# A helical minibinder against a bacterial single-stranded DNA-binding protein

The site posed a problem of mixed chemistry. Across its strands and an adjoining helix, the target presented aromatic rings interspersed with charged side chains, and beside them lay a loop rich in small hydroxyl-bearing residues. A binder had to cover the rings while accommodating the polar groups around them.

The target was a single-stranded DNA-binding protein from Atopobiaceae, possibly one domain of it: MNICHITVSGRLTDDAKVGDTTSGGRYVRFSVARNRREHGEEVTEYYSCTWFGDYAAKASRSLTKGTKVCVEGDFSTRYYERETSDIPGVSLDVRVSALDVLSPRRQGQAPGTSIDAKTPMGMRPAPQ

The starting design was a 63-residue minibinder: NVYDDPEYGRALLADIRRLERFEAEALRRGEGDKAFSPLDREYLDWSIDAYAEWLRRQARAAQ

Predicted starting complex, target first:
Amino acid sequence: MNICHITVSGRLTDDAKVGDTTSGGRYVRFSVARNRREHGEEVTEYYSCTWFGDYAAKASRSLTKGTKVCVEGDFSTRYYERETSDIPGVSLDVRVSALDVLSPRRQGQAPGTSIDAKTPMGMRPAPQ
Amino acid sequence: NVYDDPEYGRALLADIRRLERFEAEALRRGEGDKAFSPLDREYLDWSIDAYAEWLRRQARAAQ
């Protein structure tokens, strides 16, 4: 058996979604954004994660947009056709075997605490 | 970490047993491939691999 294991940390781009299989099994899907800098420029990679099981479904209550996680699992790539380009897109896929929550989503900061005056219109401070 | 939680190992094993029972029942009813979808097969295969990894980590932690 050939193996490709990955460990990656980052923040969820949206709340995790829970699904069901025909047999009534549960699975969780979410995307993790990994930010890094390359030659002074920010590069973001998105990992498409699938985590099977009832354990994962229960843990997903903590997997909300902005939550920082470290995931481990089997890594693969999947190419897909794009309408706007001759070059295919690539999906970075992780079949999760383990996950740690590294920090909660938000700390209740008010909008506009950054030096950037352009406000992300969908963002709100955490309610009290 | 989930590998430190014994409940994770028990949940993986429970999933393996449930999926195997579901497949066996589907075959007994003559519903084979229609009742046990490709996603269910992926789930079972994953569960077996994840459980084996969980066991390996328990053995290493015990040394």

All structures and all statements about binding here came from computation, and none from experiment. Each variant carried one swap in the binder and was compared with the incumbent, the best design up to that point.

## The target's Thr21–Ser23 segment and the binder's periphery

Asp40Asn was predicted to leave the stability of the complex essentially unchanged. Asp40, in the binder's second helix, had hydrogen-bonded to the target's Thr21 and Ser23, whereas the asparagine bonded to Thr22 and Ser23. A neutral amide could apparently serve these hydroxyl-bearing residues about as well as a carboxylate. The starting design remained the incumbent.

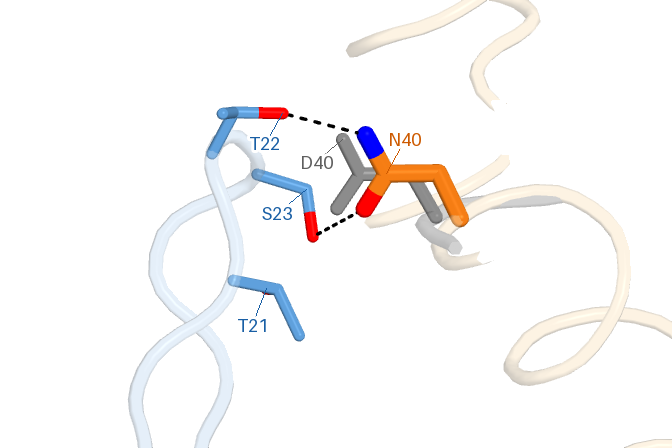
Asp40Asn beside the target's Thr21, Thr22 and Ser23, with the old side chain in gray, the new one in orange and target residues in blue. Here and below, any dashes link polar atoms that lie close in one sampled model; only those that persist from model to model count as bonds in the text.

Arg28Ala, in the first helix, made no appreciable difference to predicted stability. Neither side chain was in sustained contact with the target, so the arginine's charge and length seemed dispensable. The swap was not kept.

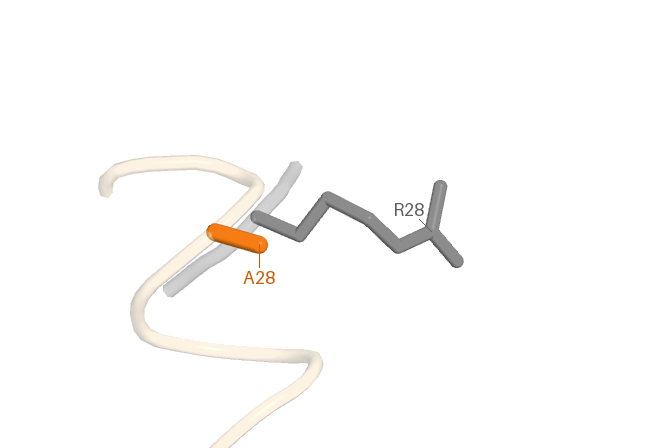
Arg28Ala, with no target residue near enough to be drawn.

The prediction for Ala35Val was also neutral, and the incumbent stood. In the loop between the binder's helices, valine only grazed the target's Thr22, as alanine had. A salt bridge appeared elsewhere, between binder Glu7 and target Lys58, without evident benefit.

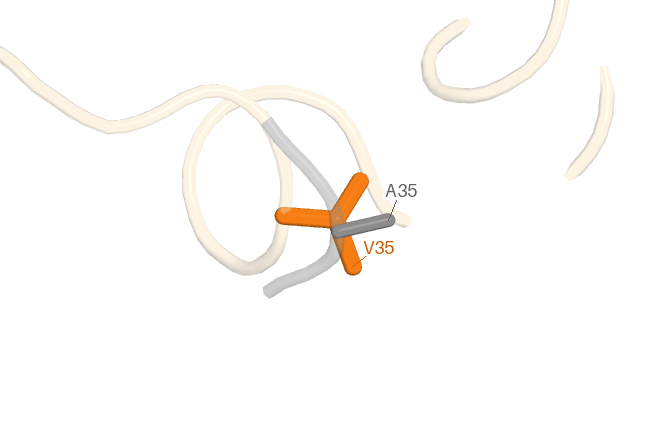
Ala35Val, with no target residue within drawing range.

## The target's Ser97 strand and Ser23 loop

Ala50Met was predicted to stabilize the complex and became the incumbent. Alanine at this second-helix position had made no lasting contact, but the longer, flexible methionine reached the target's Ser97, which plausibly extended the buried surface. Binder Tyr43 lost its packing against target Thr21. The bridge from binder Glu7 to target Lys58 appeared again, though its earlier lack of effect made it a less likely explanation.

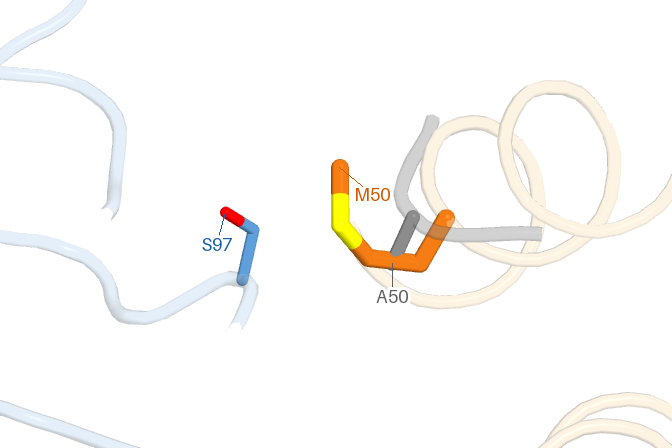
Ala50Met and the target's Ser97.

Repeated with Met50 in place, Asp40Asn again neither stabilized nor destabilized the modelled complex and was set aside. The amide hydrogen-bonded to the target's Thr21, Thr22 and Ser23, but gave up the aspartate's packing and backbone bond at Ser23. Binder Phe22 gained contact with target Thr22, and binder Tyr43 bonded to the backbone of target Arg26. These gains and losses appeared to balance.

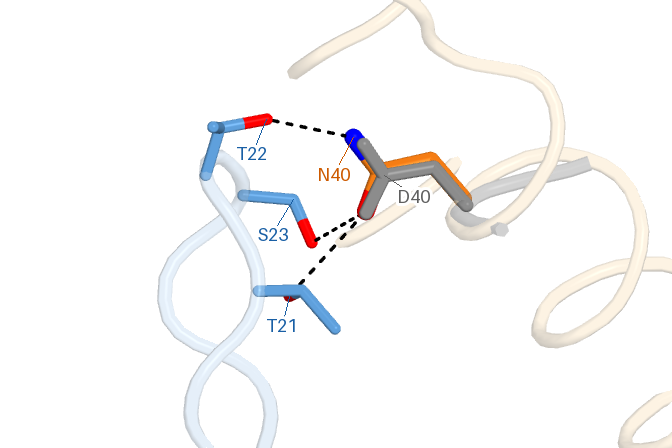
Asp40Asn with the target's Thr21, Thr22 and Ser23.

Met50Tyr was predicted to destabilize the complex severely and was rejected. Methionine had rested against the target's Ser97, while the tyrosine variant could not be placed on the target with confidence. A space that took a small alanine or a pliable methionine may have been unable to take a rigid ring.

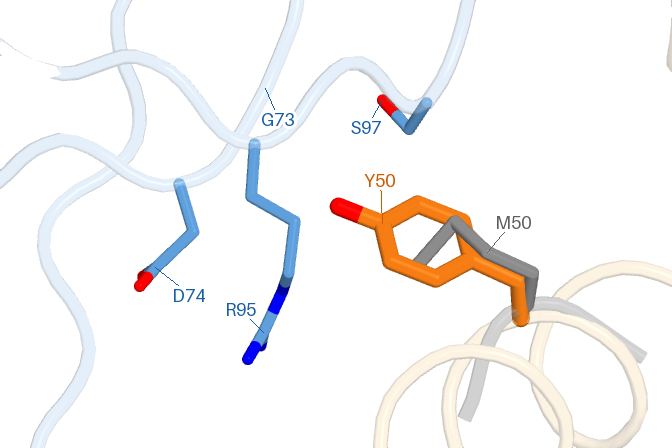
Met50Tyr near the target's Gly73, Asp74, Arg95 and Ser97.

Arg18Ala was expected to destabilize the complex, so the arginine stayed. From the first helix it had hydrogen-bonded to both the side chain and the backbone of the target's Ser23. Alanine had neither the reach nor the donor groups to do so, which probably left the target loop less firmly held.

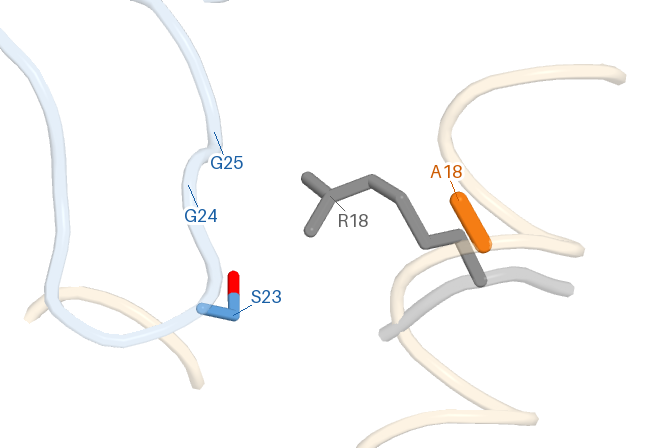
Arg18Ala beside the target's Ser23, Gly24 and Gly25.

A large predicted destabilization followed from Leu19Glu, which was discarded. The first-helix leucine had only brushed the target's Ser23, yet no reliable bound arrangement emerged with glutamate. So marginal a contact did not explain the loss. The leucine may instead have supported the binder's own nonpolar packing, where a charge would be costly.

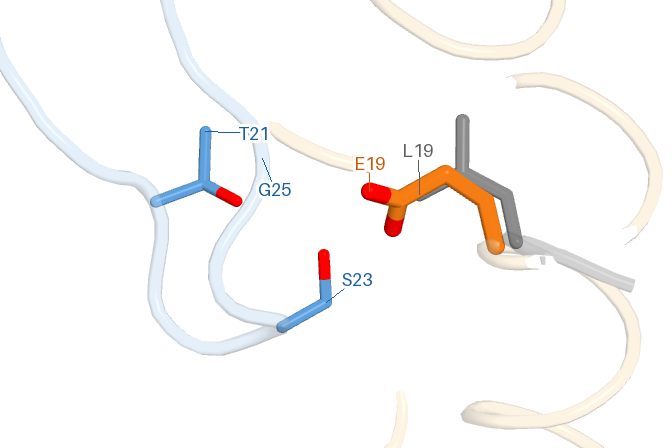
Leu19Glu, with the variant overlaid on the earlier design's pose, near the target's Thr21, Ser23 and Gly25.

Ser37Thr left predicted stability about where it had been and was not adopted. Both loop residues lay at the very edge of contact with the target's Thr22. Binder Tyr43 regained its packing on target Thr21 while binder Asp40 lost its packing on target Ser23, an apparently even exchange.

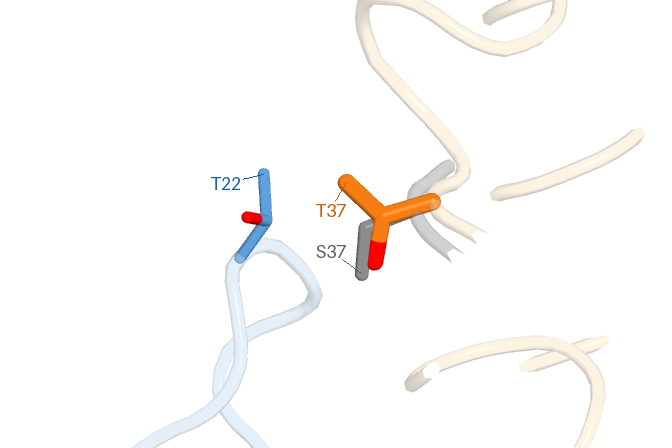
Ser37Thr and the target's Thr22.

## The target's Tyr27–Phe52 patch and the binder's first helix

Leu39Lys was predicted to destabilize the complex, and leucine was retained. Leu39, in the second helix, had packed against the target's Thr21, Tyr27 and Phe52. Lysine kept Thr21 and Phe52 but lost Tyr27, and it brought a positive charge close to the target's Arg29. Poorer ring coverage and repulsion could both have contributed. Binder Glu7 also lost its packing on target Tyr55.

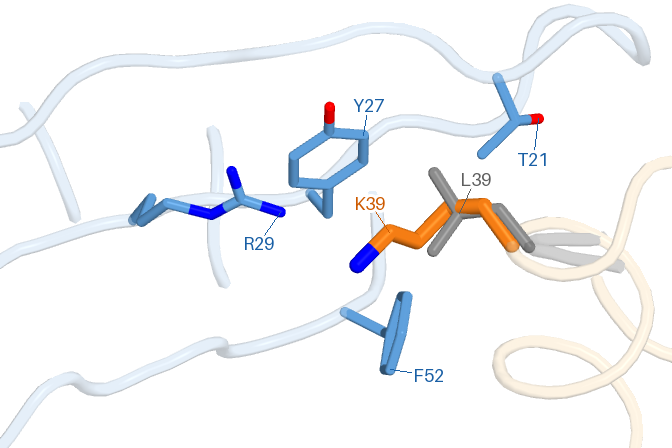
Leu39Lys among the target's Thr21, Tyr27, Arg29 and Phe52.

With Glu23Phe the complex was predicted to be more stable, and this variant replaced the incumbent. Neither residue at this first-helix position engaged the target consistently, so any effect was presumably indirect. Binder Asp40 gained a hydrogen bond to the backbone of target Thr22, and binder Tyr43 gained packing on target Thr21 and a bond to the backbone of Arg26. The ring may have settled the binder's helices against each other, although similar contacts had arisen in neutral variants.

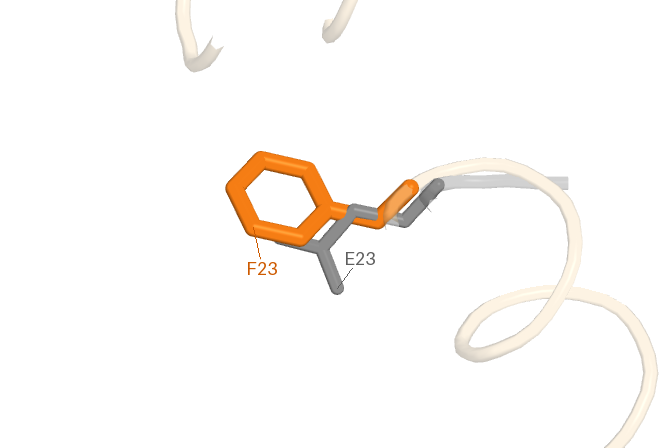
Glu23Phe, with no target residue close enough to be shown.

## The target's Asp54–Tyr55 helix and the binder's second helix

Ala11Leu was predicted to stabilize the complex and was carried forward. In the first helix, alanine had scarcely reached the target's Tyr55, whereas leucine packed against both Asp54 and Tyr55. The larger aliphatic side chain probably filled a gap and shielded more of the tyrosine ring from water.

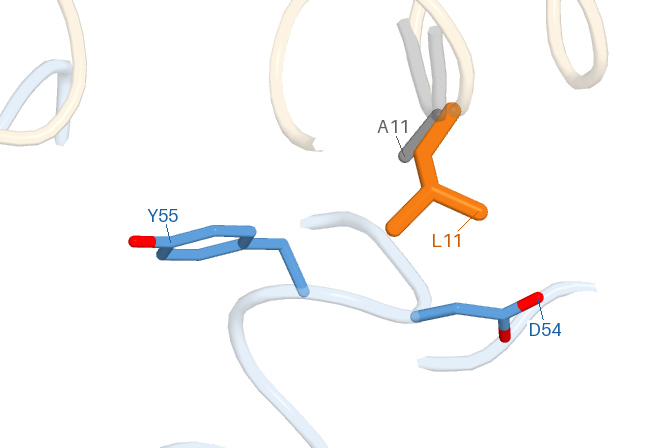
Ala11Leu against the target's Asp54 and Tyr55.

Ile48Arg strongly destabilized the modelled complex and was dropped. The second-helix isoleucine had no persistent target contact, yet the arginine variant yielded no trustworthy pose. Interface contacts offered no explanation. One possibility was that a long, charged side chain disturbed the packing that held the binder's helices together.

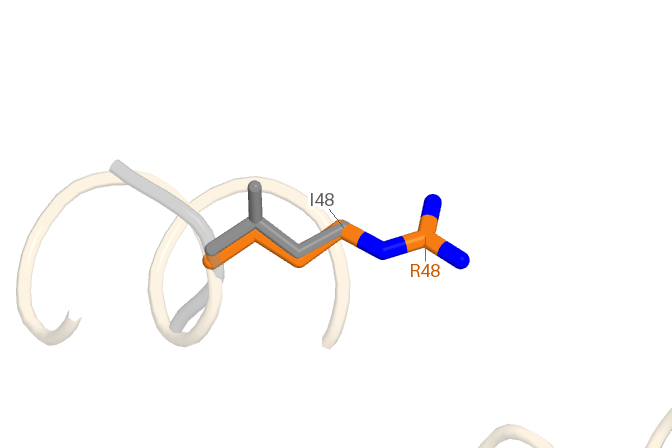
Ile48Arg, with no target residue near enough to appear.

## Aromatic contacts around the target's Trp51 and Phe52

Tyr43Phe was predicted to stabilize the complex and became the incumbent. The second-helix tyrosine had packed on the target's Thr21, Gly25, Phe52 and Gly53 and had hydrogen-bonded to the Gly53 backbone. Phenylalanine lost that bond and the Thr21 contact but still lay against Gly25, Phe52 and Gly53, where the glycines left room for a flat ring. The hydroxyl may have cost more to bury than its bonding repaid.

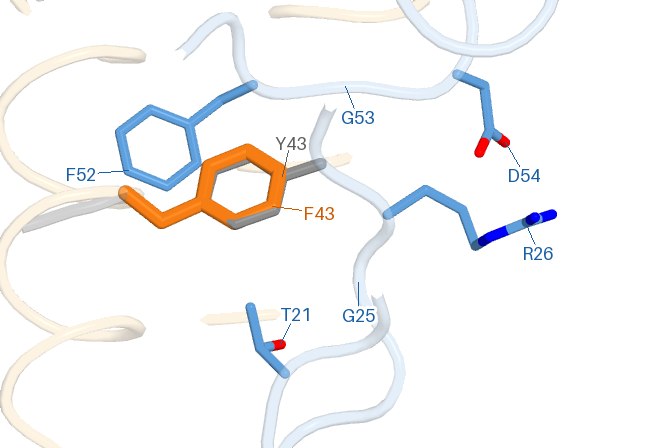
Tyr43Phe among the target's Thr21, Gly25, Arg26, Phe52, Gly53 and Asp54.

Tyr8Phe, the same chemical change in the first helix, was predicted to destabilize the complex and was not kept. The ring still packed on the target's Tyr55, but the hydrogen bonds to Trp51 and the Ser97 backbone vanished. Binder Val2 lost contact with target Trp51 and Ala98, and binder Tyr3 with Ala98. A new salt bridge from binder Asp49 to target Arg95 did not compensate. This hydroxyl seemed to anchor the binder's N-terminal end.

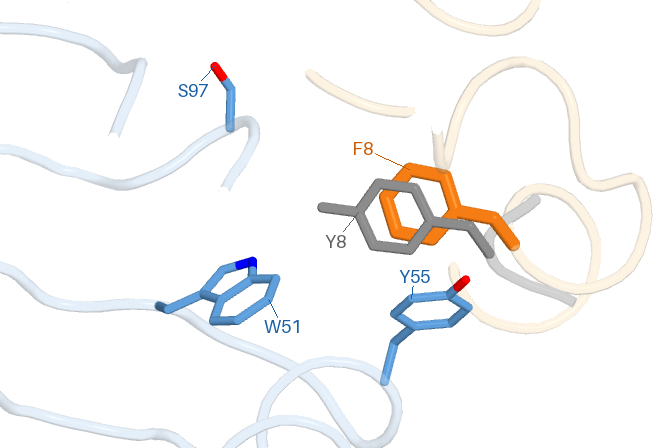
Tyr8Phe with the target's Trp51, Tyr55 and Ser97.

For Glu42Pro the predicted destabilization was large, and glutamate was retained. It had packed against the target's Phe52 and Arg95 and formed a salt bridge with the arginine, while proline kept only a glancing contact with Phe52. Proline also lacks a backbone amide hydrogen and may have distorted the second helix. The lost charge and the possible distortion could not be separated.

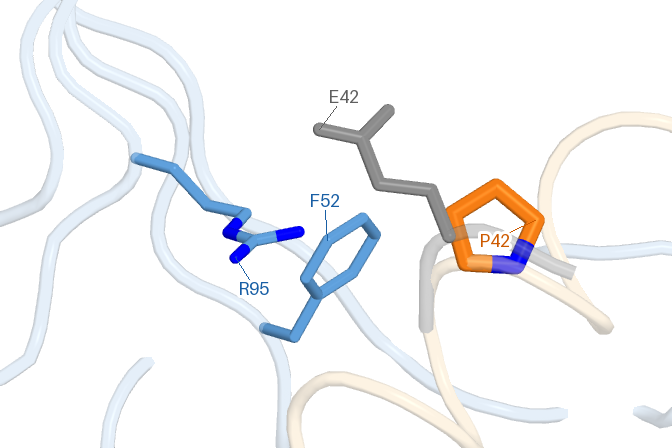
Glu42Pro beside the target's Phe52 and Arg95.

## The target's surface around Thr21 and Tyr27

Leu39His was predicted to destabilize the complex sharply and was rejected. Histidine lost the leucine's contact with the target's Tyr27 and only skimmed Thr21 and Phe52. Binder Phe22 lost its packing on target Thr22, and binder Asp40 lost both its packing on target Thr21 and its bond to the Thr22 backbone. The flat, polar ring apparently fitted poorly enough to loosen neighbouring contacts.

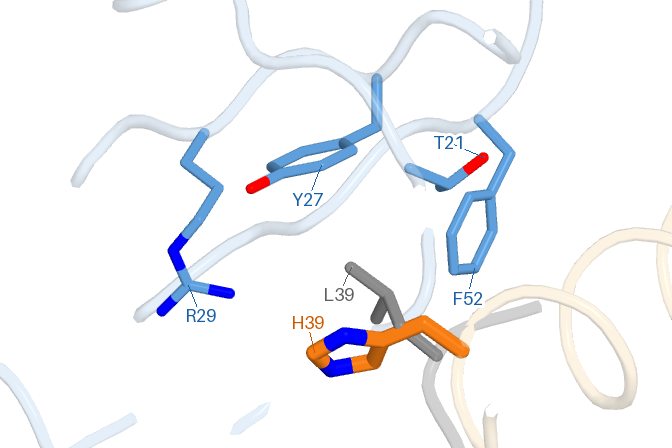
Leu39His among the target's Thr21, Tyr27, Arg29 and Phe52.

Leu39Asp destabilized the computed complex, and the incumbent was unchanged. Aspartate packed on the target's Thr21 and hydrogen-bonded to the side chain and backbone of Thr22, but it abandoned Tyr27 and Phe52. Binder Ser37 gained packing on target Thr22, while binder Asp40 lost its packing on target Thr21. Because lysine, histidine and aspartate all fared worse than leucine and all lost Tyr27, reduced nonpolar coverage was a better common explanation than charge repulsion.

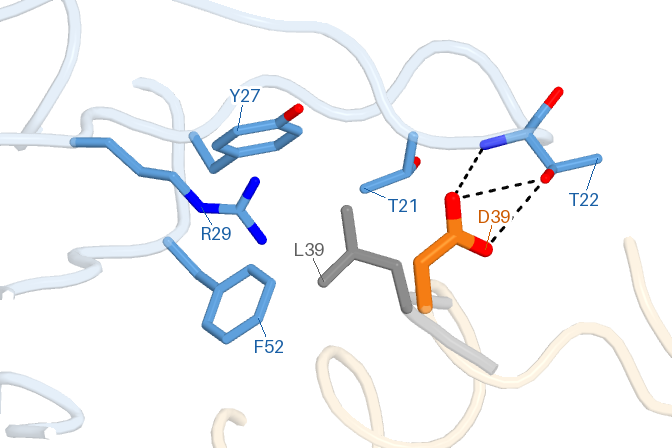
Leu39Asp near the target's Thr21, Thr22, Tyr27, Arg29 and Phe52.

## The interface as a whole

The best design combined Ala50Met, Glu23Phe, Ala11Leu and Tyr43Phe. It was predicted to form a far more stable complex than the starting design, with a confidently modelled interface.

Its sequence was: NVYDDPEYGRLLLADIRRLERFFAEALRRGEGDKAFSPLDREFLDWSIDMYAEWLRRQARAAQ

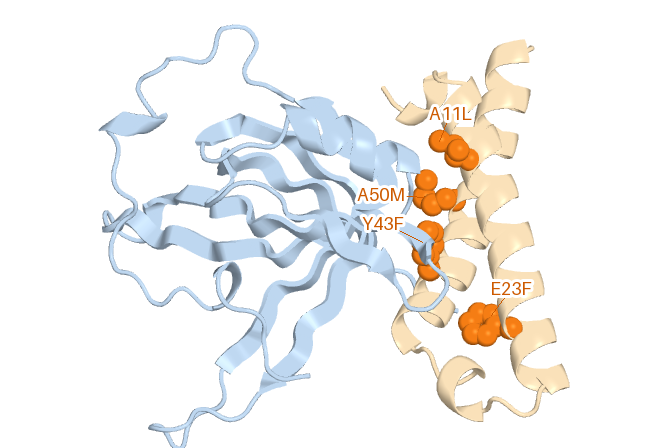
The final complex, with the target in pale blue, the binder in pale orange and side chains that differ from the start as orange spheres.

The predictions favored nonpolar side chains fitted to the target's aromatic surface: binder Leu39 over Tyr27 and Phe52, Phe43 over Phe52 and the nearby glycines, and Leu11 against Asp54 and Tyr55. At the margin they favored a flexible Met50 reaching target Ser97. Binder Trp46 packed on target Trp51, Phe52 and Arg95, and the binder's N-terminal residues lay against target Trp51, Tyr55 and Ala98, but these were not varied.

Polar groups were favored selectively. Binder Tyr8 did better with its hydroxyl, which bonded to target Trp51 and the Ser97 backbone, and Arg18 supplied a long donor for target Ser23. Position 40 accepted aspartate or asparagine beside the target's Thr21–Ser23 segment. Glu42 paired with target Arg95, although it was compared only with proline. Away from direct contact, phenylalanine was preferred to glutamate at binder position 23, while the swaps at 28, 35 and 37 mattered little.

The predictions disfavored polar or charged replacements for Leu39, a tyrosine at position 50, a hydroxyl on the ring at 43 and proline at 42. They also argued against placing charges at Leu19 and Ile48, which hardly met the target, if at all, but may have maintained the binder's shape.